# Side-chain changes in a nanobody designed against a dehydratase small subunit

The starting design was a 121-residue nanobody, modelled against the small subunit of 3-isopropylmalate/(R)-2-methylmalate dehydratase from Alphaproteobacteria. All structures and binding outcomes here are predictions, with no experimental affinity measurements behind them.

Target: MIKGRAWVFGHDLNTDVMMPGDVLYGTEAVQTKALFRDLRPNWVDQVAAGDIVVAGRDFGLGSSRPAARSFVNVGVSLVIAESLNALFFRGCVSYGLVAMNCPGILDLCCEGDVLRADPASGRVENLLSGKTLKGHAVPANLLETMQAGGTLPLLEAQGLISPPKL

Starting nanobody: QVQLVESGGRLVQTGGSLRLSCAASGDIDDILIMGWFRQAPGKEREFVAAIIAFSSRTYYADSVAGRFTISRDNAKNTVALQMNSLKPEDTAIYYCAALVGDSGGRRTVYWGQGTQVTVSS

Here is the predicted structure of the unmutated complex.
Amino acid sequence: MIKGRAWVFGHDLNTDVMMPGDVLYGTEAVQTKALFRDLRPNWVDQVAAGDIVVAGRDFGLGSSRPAARSFVNVGVSLVIAESLNALFFRGCVSYGLVAMNCPGILDLCCEGDVLRADPASGRVENLLSGKTLKGHAVPANLLETMQAGGTLPLLEAQGLISPPKL
Amino acid sequence: QVQLVESGGRLVQTGGSLRLSCAASGDIDDILIMGWFRQAPGKEREFVAAIIAFSSRTYYADSVAGRFTISRDNAKNTVALQMNSLKPEDTAIYYCAALVGDSGGRRTVYWGQGTQVTVSS
Repeated sequence: MIKGRAWVFGHDLNTDVMMPGDVLYGTEAVQTKALFRDLRPNWVDQVAAGDIVVAGRDFGLGSSRPAARSFVNVGVSLVIAESLNALFFRGCVSYGLVAMNCPGILDLCCEGDVLRADPASGRVENLLSGKTLKGHAVPANLLETMQAGGTLPLLEAQGLISPPKL
Repeated sequence: QVQLVESGGRLVQTGGSLRLSCAASGDIDDILIMGWFRQAPGKEREFVAAIIAFSSRTYYADSVAGRFTISRDNAKNTVALQMNSLKPEDTAIYYCAALVGDSGGRRTVYWGQGTQVTVSS
């Protein structure tokens, strides 16, 4: 179960909007700061850990840029879209961003609403209205991979390496 | 390049409290995660706590959850570890760590030199 405040976006948001071309050779932090830079200036300073991104059809269309990583870095817990671009979805699995398809989600929620979602079942509830929707369940093996990914497991793996001696 | 300097390690009694600090310098705006690890004599280094730079989301090892609190200065130059209800098994050298990622997705961890925490019975 994932619970969070919703940020509502529109249809056909491509990876160029998420990771502009001028930051492709920047550090990961520079790329993260550019997330939605032109669409929603300063959004990365407003989004809070656990927040949910809600979007329309074909979210993440376009290039194979590693845009999913930027969502993980700013603390987005879930992306719910009317439909997810297949290449972007593969990136979500690779970078540990939980993402699900949910036709009708834009009709269910307004920006600022609190959602409770279960990616394993596909169930989504708007806690302010009490309305529910059945989205597409994320296959268990993919959801397990998404939840095992991200930056915390990397720090734990690095902890198996001996620290520098004085 | 990022440099980390820990401070605050000392001897404390069981049940006591201690605050560790880590000062970061260099390319600090490139830091994605800061955290604390510890290593007791004869044991492998283990994760203690981490804080995500962009979201301030925190993570804790089960052994310290509810007793330790990681926090970051708003200026992003320091990270602190507040340690309460200390136990003898918390005795270790505590290392500050910072994770930086390049444009190609390669991640590097920078380490501090460590600060000794000793908890007496």

Numbering runs sequentially along each chain and follows no antibody scheme. The nanobody's CDR1 and CDR3 met the target's Y25–A29 stretch and its helix around L154. In CDR2, F54 lay against target A29, T32, K33 and V74, while framework residues covered the target's C-terminal end. Each variant was compared with the parent sequence, the best design up to that point.

## 1. Binder positions 30 and 107

The first variant combined D30→Y and R107→K. D30 had hydrogen-bonded to target T27, and R107 had formed a salt bridge with target E28 while touching L154. The pair came out far behind in the prediction and was dropped. No reliable binding arrangement emerged, leaving each swap's share unknown.

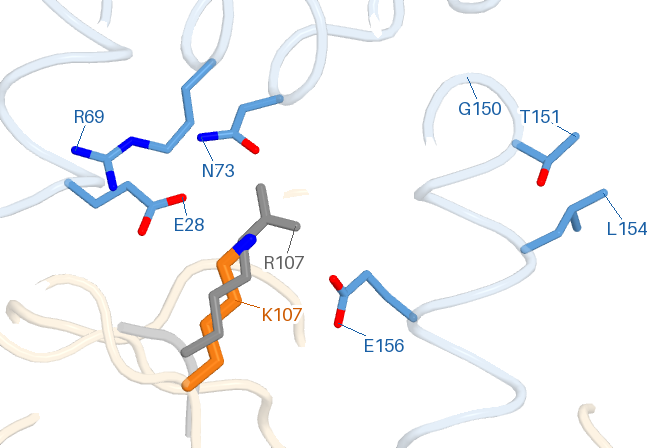
R107→K near target E28, R69 and L154, with the old side chain gray, the new one orange and target residues blue. Each close-up shows one of several predicted models, with close polar atoms joined by dashes; the text follows the consensus of the predictions, so the two can differ.

## 2. Binder positions 28 and 34

I28→V and M34→S changed CDR1 residues that had no lasting contact with the target. The variant was computed to be favorable and became the parent sequence. Neither new residue engaged the target, so contacts did not explain the gain; an effect on loop shape is possible.

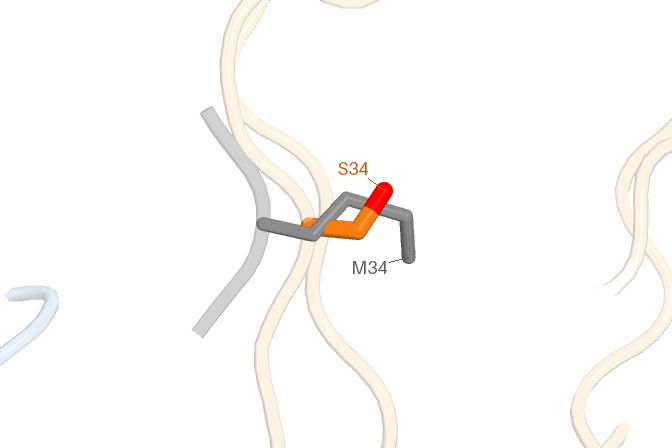
M34→S, with no target residue close enough to be drawn.

## 3. Binder positions 54, 55, 57 and 103

F54→L, S55→Y, R57→E and S103→F came together. F54 had occupied its patch around target T32, S55 and R57 had touched target A49, and S103 had lain along target Y25 and G26. The result was computed to be strongly unfavorable and set aside. The nanobody could not be placed reliably, perhaps reflecting the lost ring, the reversed charge or crowding where serines had been.

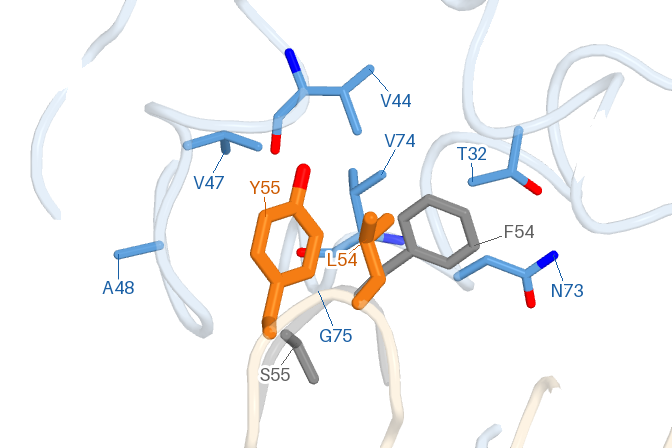
S55→Y and F54→L laid onto the parent's pose, near target T32, A48 and V74.

## 4. Binder positions 33, 52, 53 and 56

The swaps were I33→V, I52→R, A53→V and S56→G. I33 had grazed target L154 and I52 target N73; the others had no steady partner. The prediction was about level, and the parent sequence stayed. R52 only brushed target V72, N73 and G150, while binder S103 traded contact with target G26 for a backbone hydrogen bond to target R69. The new side chains apparently found little to grip.

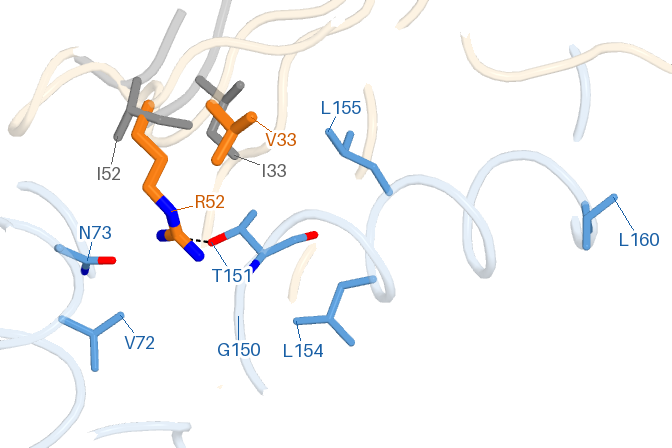
I52→R and I33→V near target V72, N73 and L154.

## 5. Binder positions 33 and 57

I33→Y and R57→H replaced residues that had skimmed target L154 and rested on target A49, respectively. This variant came out behind in the prediction and was not kept. Y33 lay against target P153 and L154, and H57 still met A49. The added contact brought no net benefit, possibly because the ring was too bulky or arginine's charge was missed.

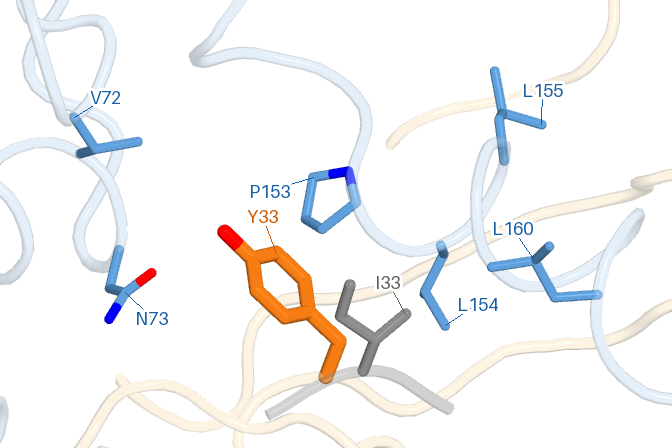
I33→Y near target P153, L154 and L155.

## 6. Binder positions 101 and 103

G101→R and S103→M altered CDR3 residues whose backbones had hydrogen-bonded to target E28 and G26, respectively. The prediction put the variant far behind, and it was discarded. No dependable pose remained. Backbone pairing requires a close approach, which long side chains may have obstructed.

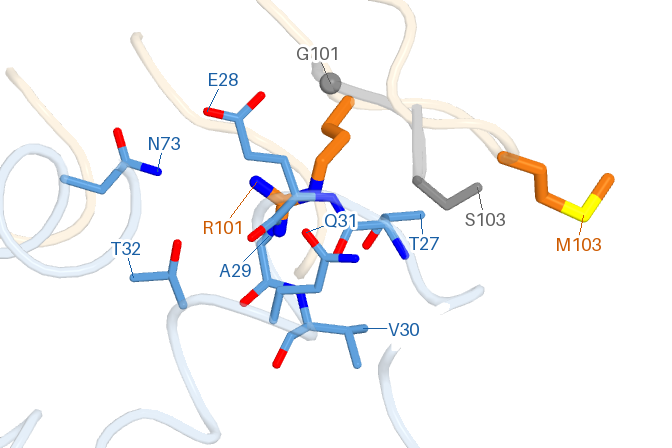
S103→M and G101→R laid onto the parent's pose, near target T27, E28 and Q31.

## 7. Binder positions 29, 33, 104 and 107

This variant carried D29→N, I33→T, G104→K and R107→Y. D29 and I33 had lightly touched target A29 and L154, G104 had no steady partner, and R107 had paired with target E28. Computed to be highly unfavorable, it was not adopted. Its placement was uncertain; tyrosine's inability to form the salt bridge is one plausible cause.

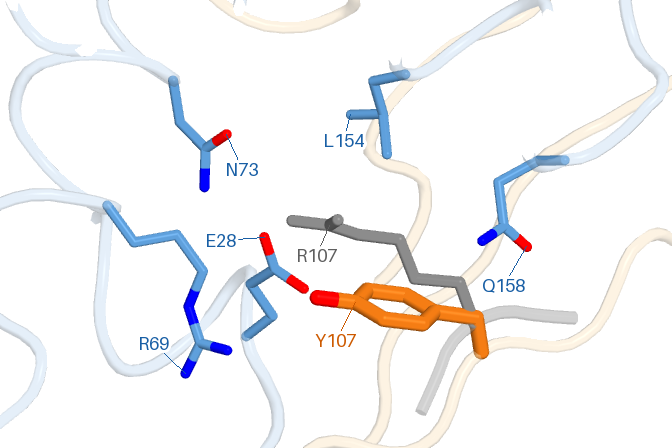
R107→Y laid onto the parent's pose, near target E28, R69 and L154.

## 8. Binder positions 59 and 102

Y59→R accompanied D102→T. Y59 had rested on target T151 and L152, while D102 had grazed target G26–E28. The pair fell far behind in the prediction and was abandoned. With no trustworthy pose, the cause stayed open, although both swaps raised the binder's net charge and one removed an aromatic contact.

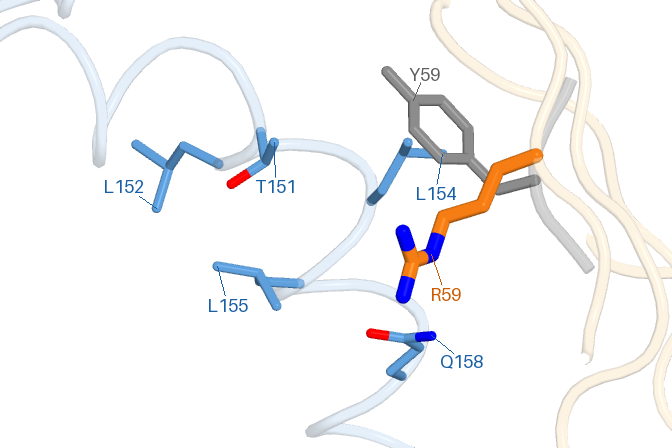
Y59→R near target T151, L152 and L155.

## 9. Binder positions 33, 52, 59 and 105

I33→V, I52→L, Y59→K and G105→F were made together. I33, I52 and G105 had made only glancing contact with target L154, N73 and R69, respectively, and Y59 had covered target T151 and L152. The variant came out far ahead in the prediction and became the parent sequence.

The nanobody shifted. V33 settled against target T151 and L155, L52 against target L152, and F105 against target P66 and Y95, while K59 formed a salt bridge with target E156. Binder G101 lost its backbone bond to target E28. Better nonpolar contact and the new charge pair probably outweighed that loss, though no swap could be credited alone.

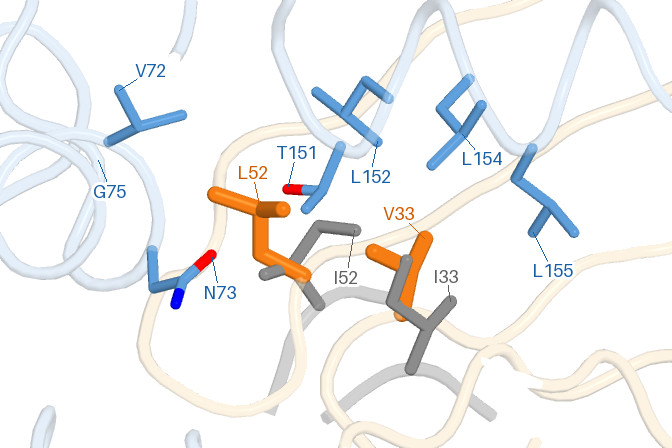
I33→V and I52→L near target T151, L152 and L155.

## 10. Binder positions 54, 56, 101 and 104

Next came F54→M, S56→T, G101→S and G104→Y. F54 had held its original patch, S56 had brushed target A49, G101 had skirted target T27 and E28, and G104's backbone had bonded to target R69. The combination was computed to be very unfavorable and dropped. No convincing pose was found. Methionine lacks a broad, flat face, and the glycines may have allowed turns that other residues resist.

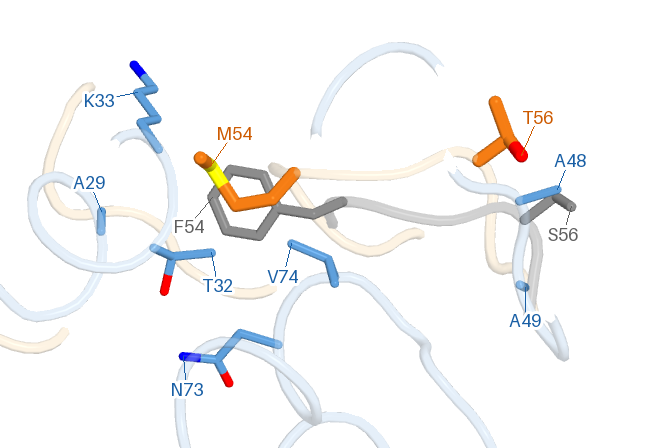
F54→M and S56→T near target T32, K33, A49 and V74.

## 11. Binder positions 102 and 107

D102→H and R107→K changed two partners of target E28, held by a backbone hydrogen bond and a salt bridge, respectively. The prediction was essentially unchanged, and the parent sequence was retained. K107 kept the bridge, remained near the like-charged target R69 and touched target L154. H102 only skimmed target G26–E28, but binder R45 gained bonds to the backbone of target G159 and S162. Lysine thus seemed tolerable, hinting that D30→Y was the costlier swap in variant 1.

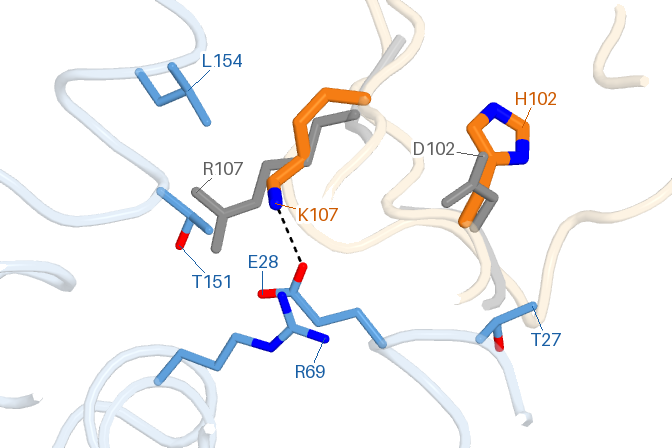
R107→K and D102→H near target T27, E28 and R69.

## 12. Binder positions 30, 59, 102 and 108

The swaps were D30→S, K59→Y, D102→S and T108→V. D30, K59 and D102 had made polar links to target T27, E156 and E28, respectively; T108 had no steady contact. This set landed far behind in the prediction and was rejected. The pose was unresolved. Tyrosine had served at 59 earlier, but could not supply the salt bridge on which the shifted arrangement may have relied.

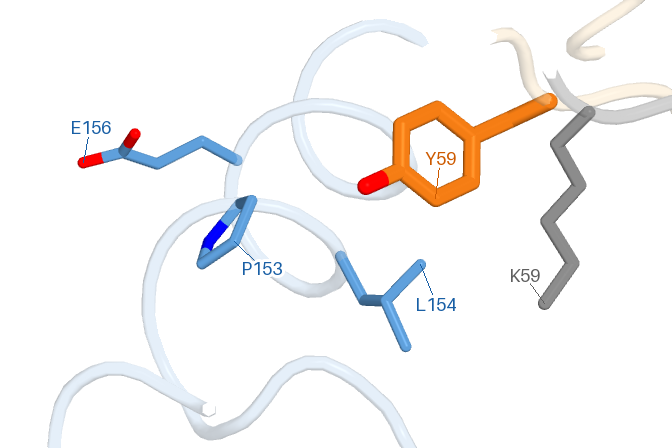
K59→Y near target P153, L154 and E156.

## 13. Binder positions 30, 35, 99 and 101

D30→H, G35→P, L99→R and G101→P were combined. D30 had bonded to target T27, L99 had lain on target T151 and L154, and G35 and G101 had grazed target L155 and T27–E28. Computed to be strongly unfavorable, the variant went no further. It had no credible placement. The prolines may have distorted the backbone, and arginine would have brought charge to a largely nonpolar contact.

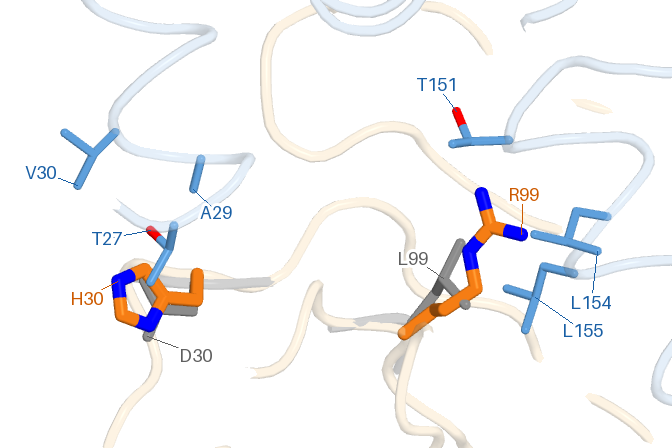
D30→H and L99→R laid onto the parent's pose, near target T27, T151 and L154.

## 14. Binder positions 55 and 59

S55→V and K59→R replaced a serine touching target V74 and the lysine paired with target E156. The variant came out far behind in the prediction and was not kept. V55 reached target A48, A49 and V74, but R59 lay on target L152 without the salt bridge, and binder R57 lost its hold on target V76 and S77. Keeping the charge at 59 had not kept the pairing, perhaps because of arginine's shape or displacement by valine.

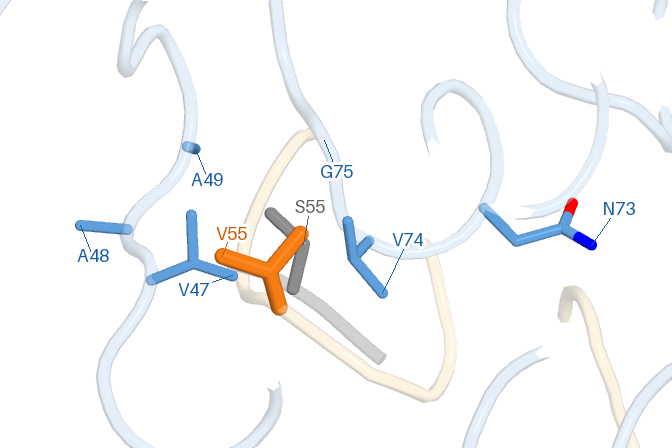
S55→V near target A48, A49 and V74.

## 15. Binder positions 30 and 32

D30→N and L32→S changed the residue bonded to target T27 and the leucine covering target E28 and A29. The pair was computed to be highly unfavorable and discarded. N30 preserved the hydrogen bond, whereas S32 scarcely reached the target, and binder K59 lost its close fit against target E156. Despite a new salt bridge from binder D29 to target K33, losing leucine's bulk or aspartate's charge appeared costly.

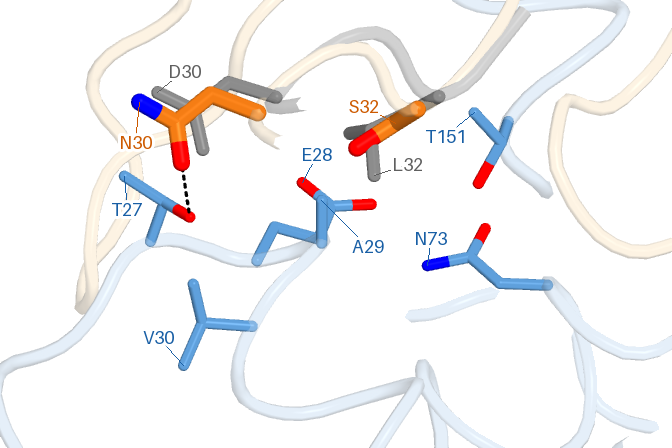
D30→N and L32→S near target T27, E28 and A29.

## 16. Binder positions 50, 105, 107 and 109

This variant carried A50→V, F105→Y, R107→K and V109→T. A50 had brushed target L152 and L155, F105 had met target P66 and Y95, R107 had paired with target E28, and V109 had touched target L155 and Q158. It came out behind in the prediction, leaving the parent sequence in place. Y105 hydrogen-bonded to target Y95 and K107 kept the bridge, but the pose shifted, moving V50 onto target A157 and T109 onto target I161. Binder V33 and F37 both left target L155, a loss that may have outweighed the new bond.

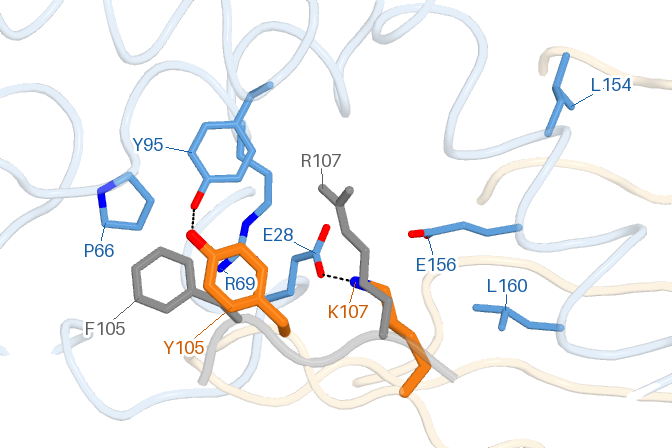
R107→K and F105→Y near target E28, P66, R69 and Y95.

## The resulting design

Variant 9 was the best overall, far ahead of the start in the prediction and with a confidently modelled interface. It carried I28→V, M34→S, I33→V, I52→L, Y59→K and G105→F.

Final nanobody: QVQLVESGGRLVQTGGSLRLSCAASGDVDDILVSGWFRQAPGKEREFVAAILAFSSRTKYADSVAGRFTISRDNAKNTVALQMNSLKPEDTAIYYCAALVGDSGFRRTVYWGQGTQVTVSS

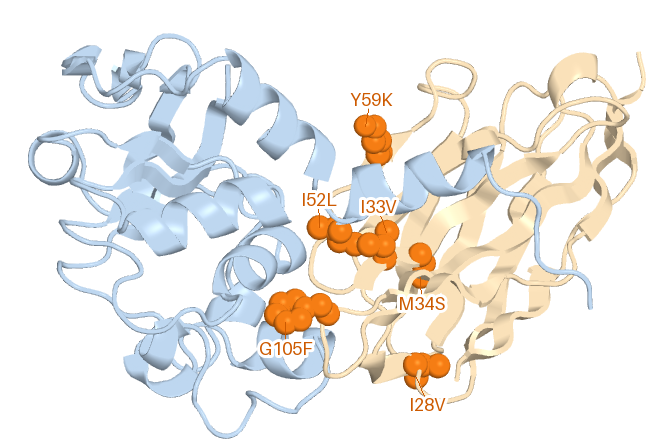
The final complex, with the target pale blue, the binder pale orange and side chains that differ from the start as orange spheres.

## What the predictions favor

Because swaps always came in groups, these preferences are inferences. The predictions favor aliphatic side chains at binder positions 33, 52, 99 and 109 against the target's T151–Q158 helix, and leucine at 32 over target E28 and A29. They favor phenylalanine at binder 54, against target A29, T32, K33 and V74, and at 105, against target P66 and Y95.

The preferred polar anchors are binder D30 at target T27, K59 at target E156, R57 at the backbone of target V76, and a positive residue at binder 107 facing target E28. The predictions argue against enlarging binder G101, S103 or G104, where CDR3 approaches through its backbone, against shrinking binder L32, and against assuming that arginine can stand in for binder K59.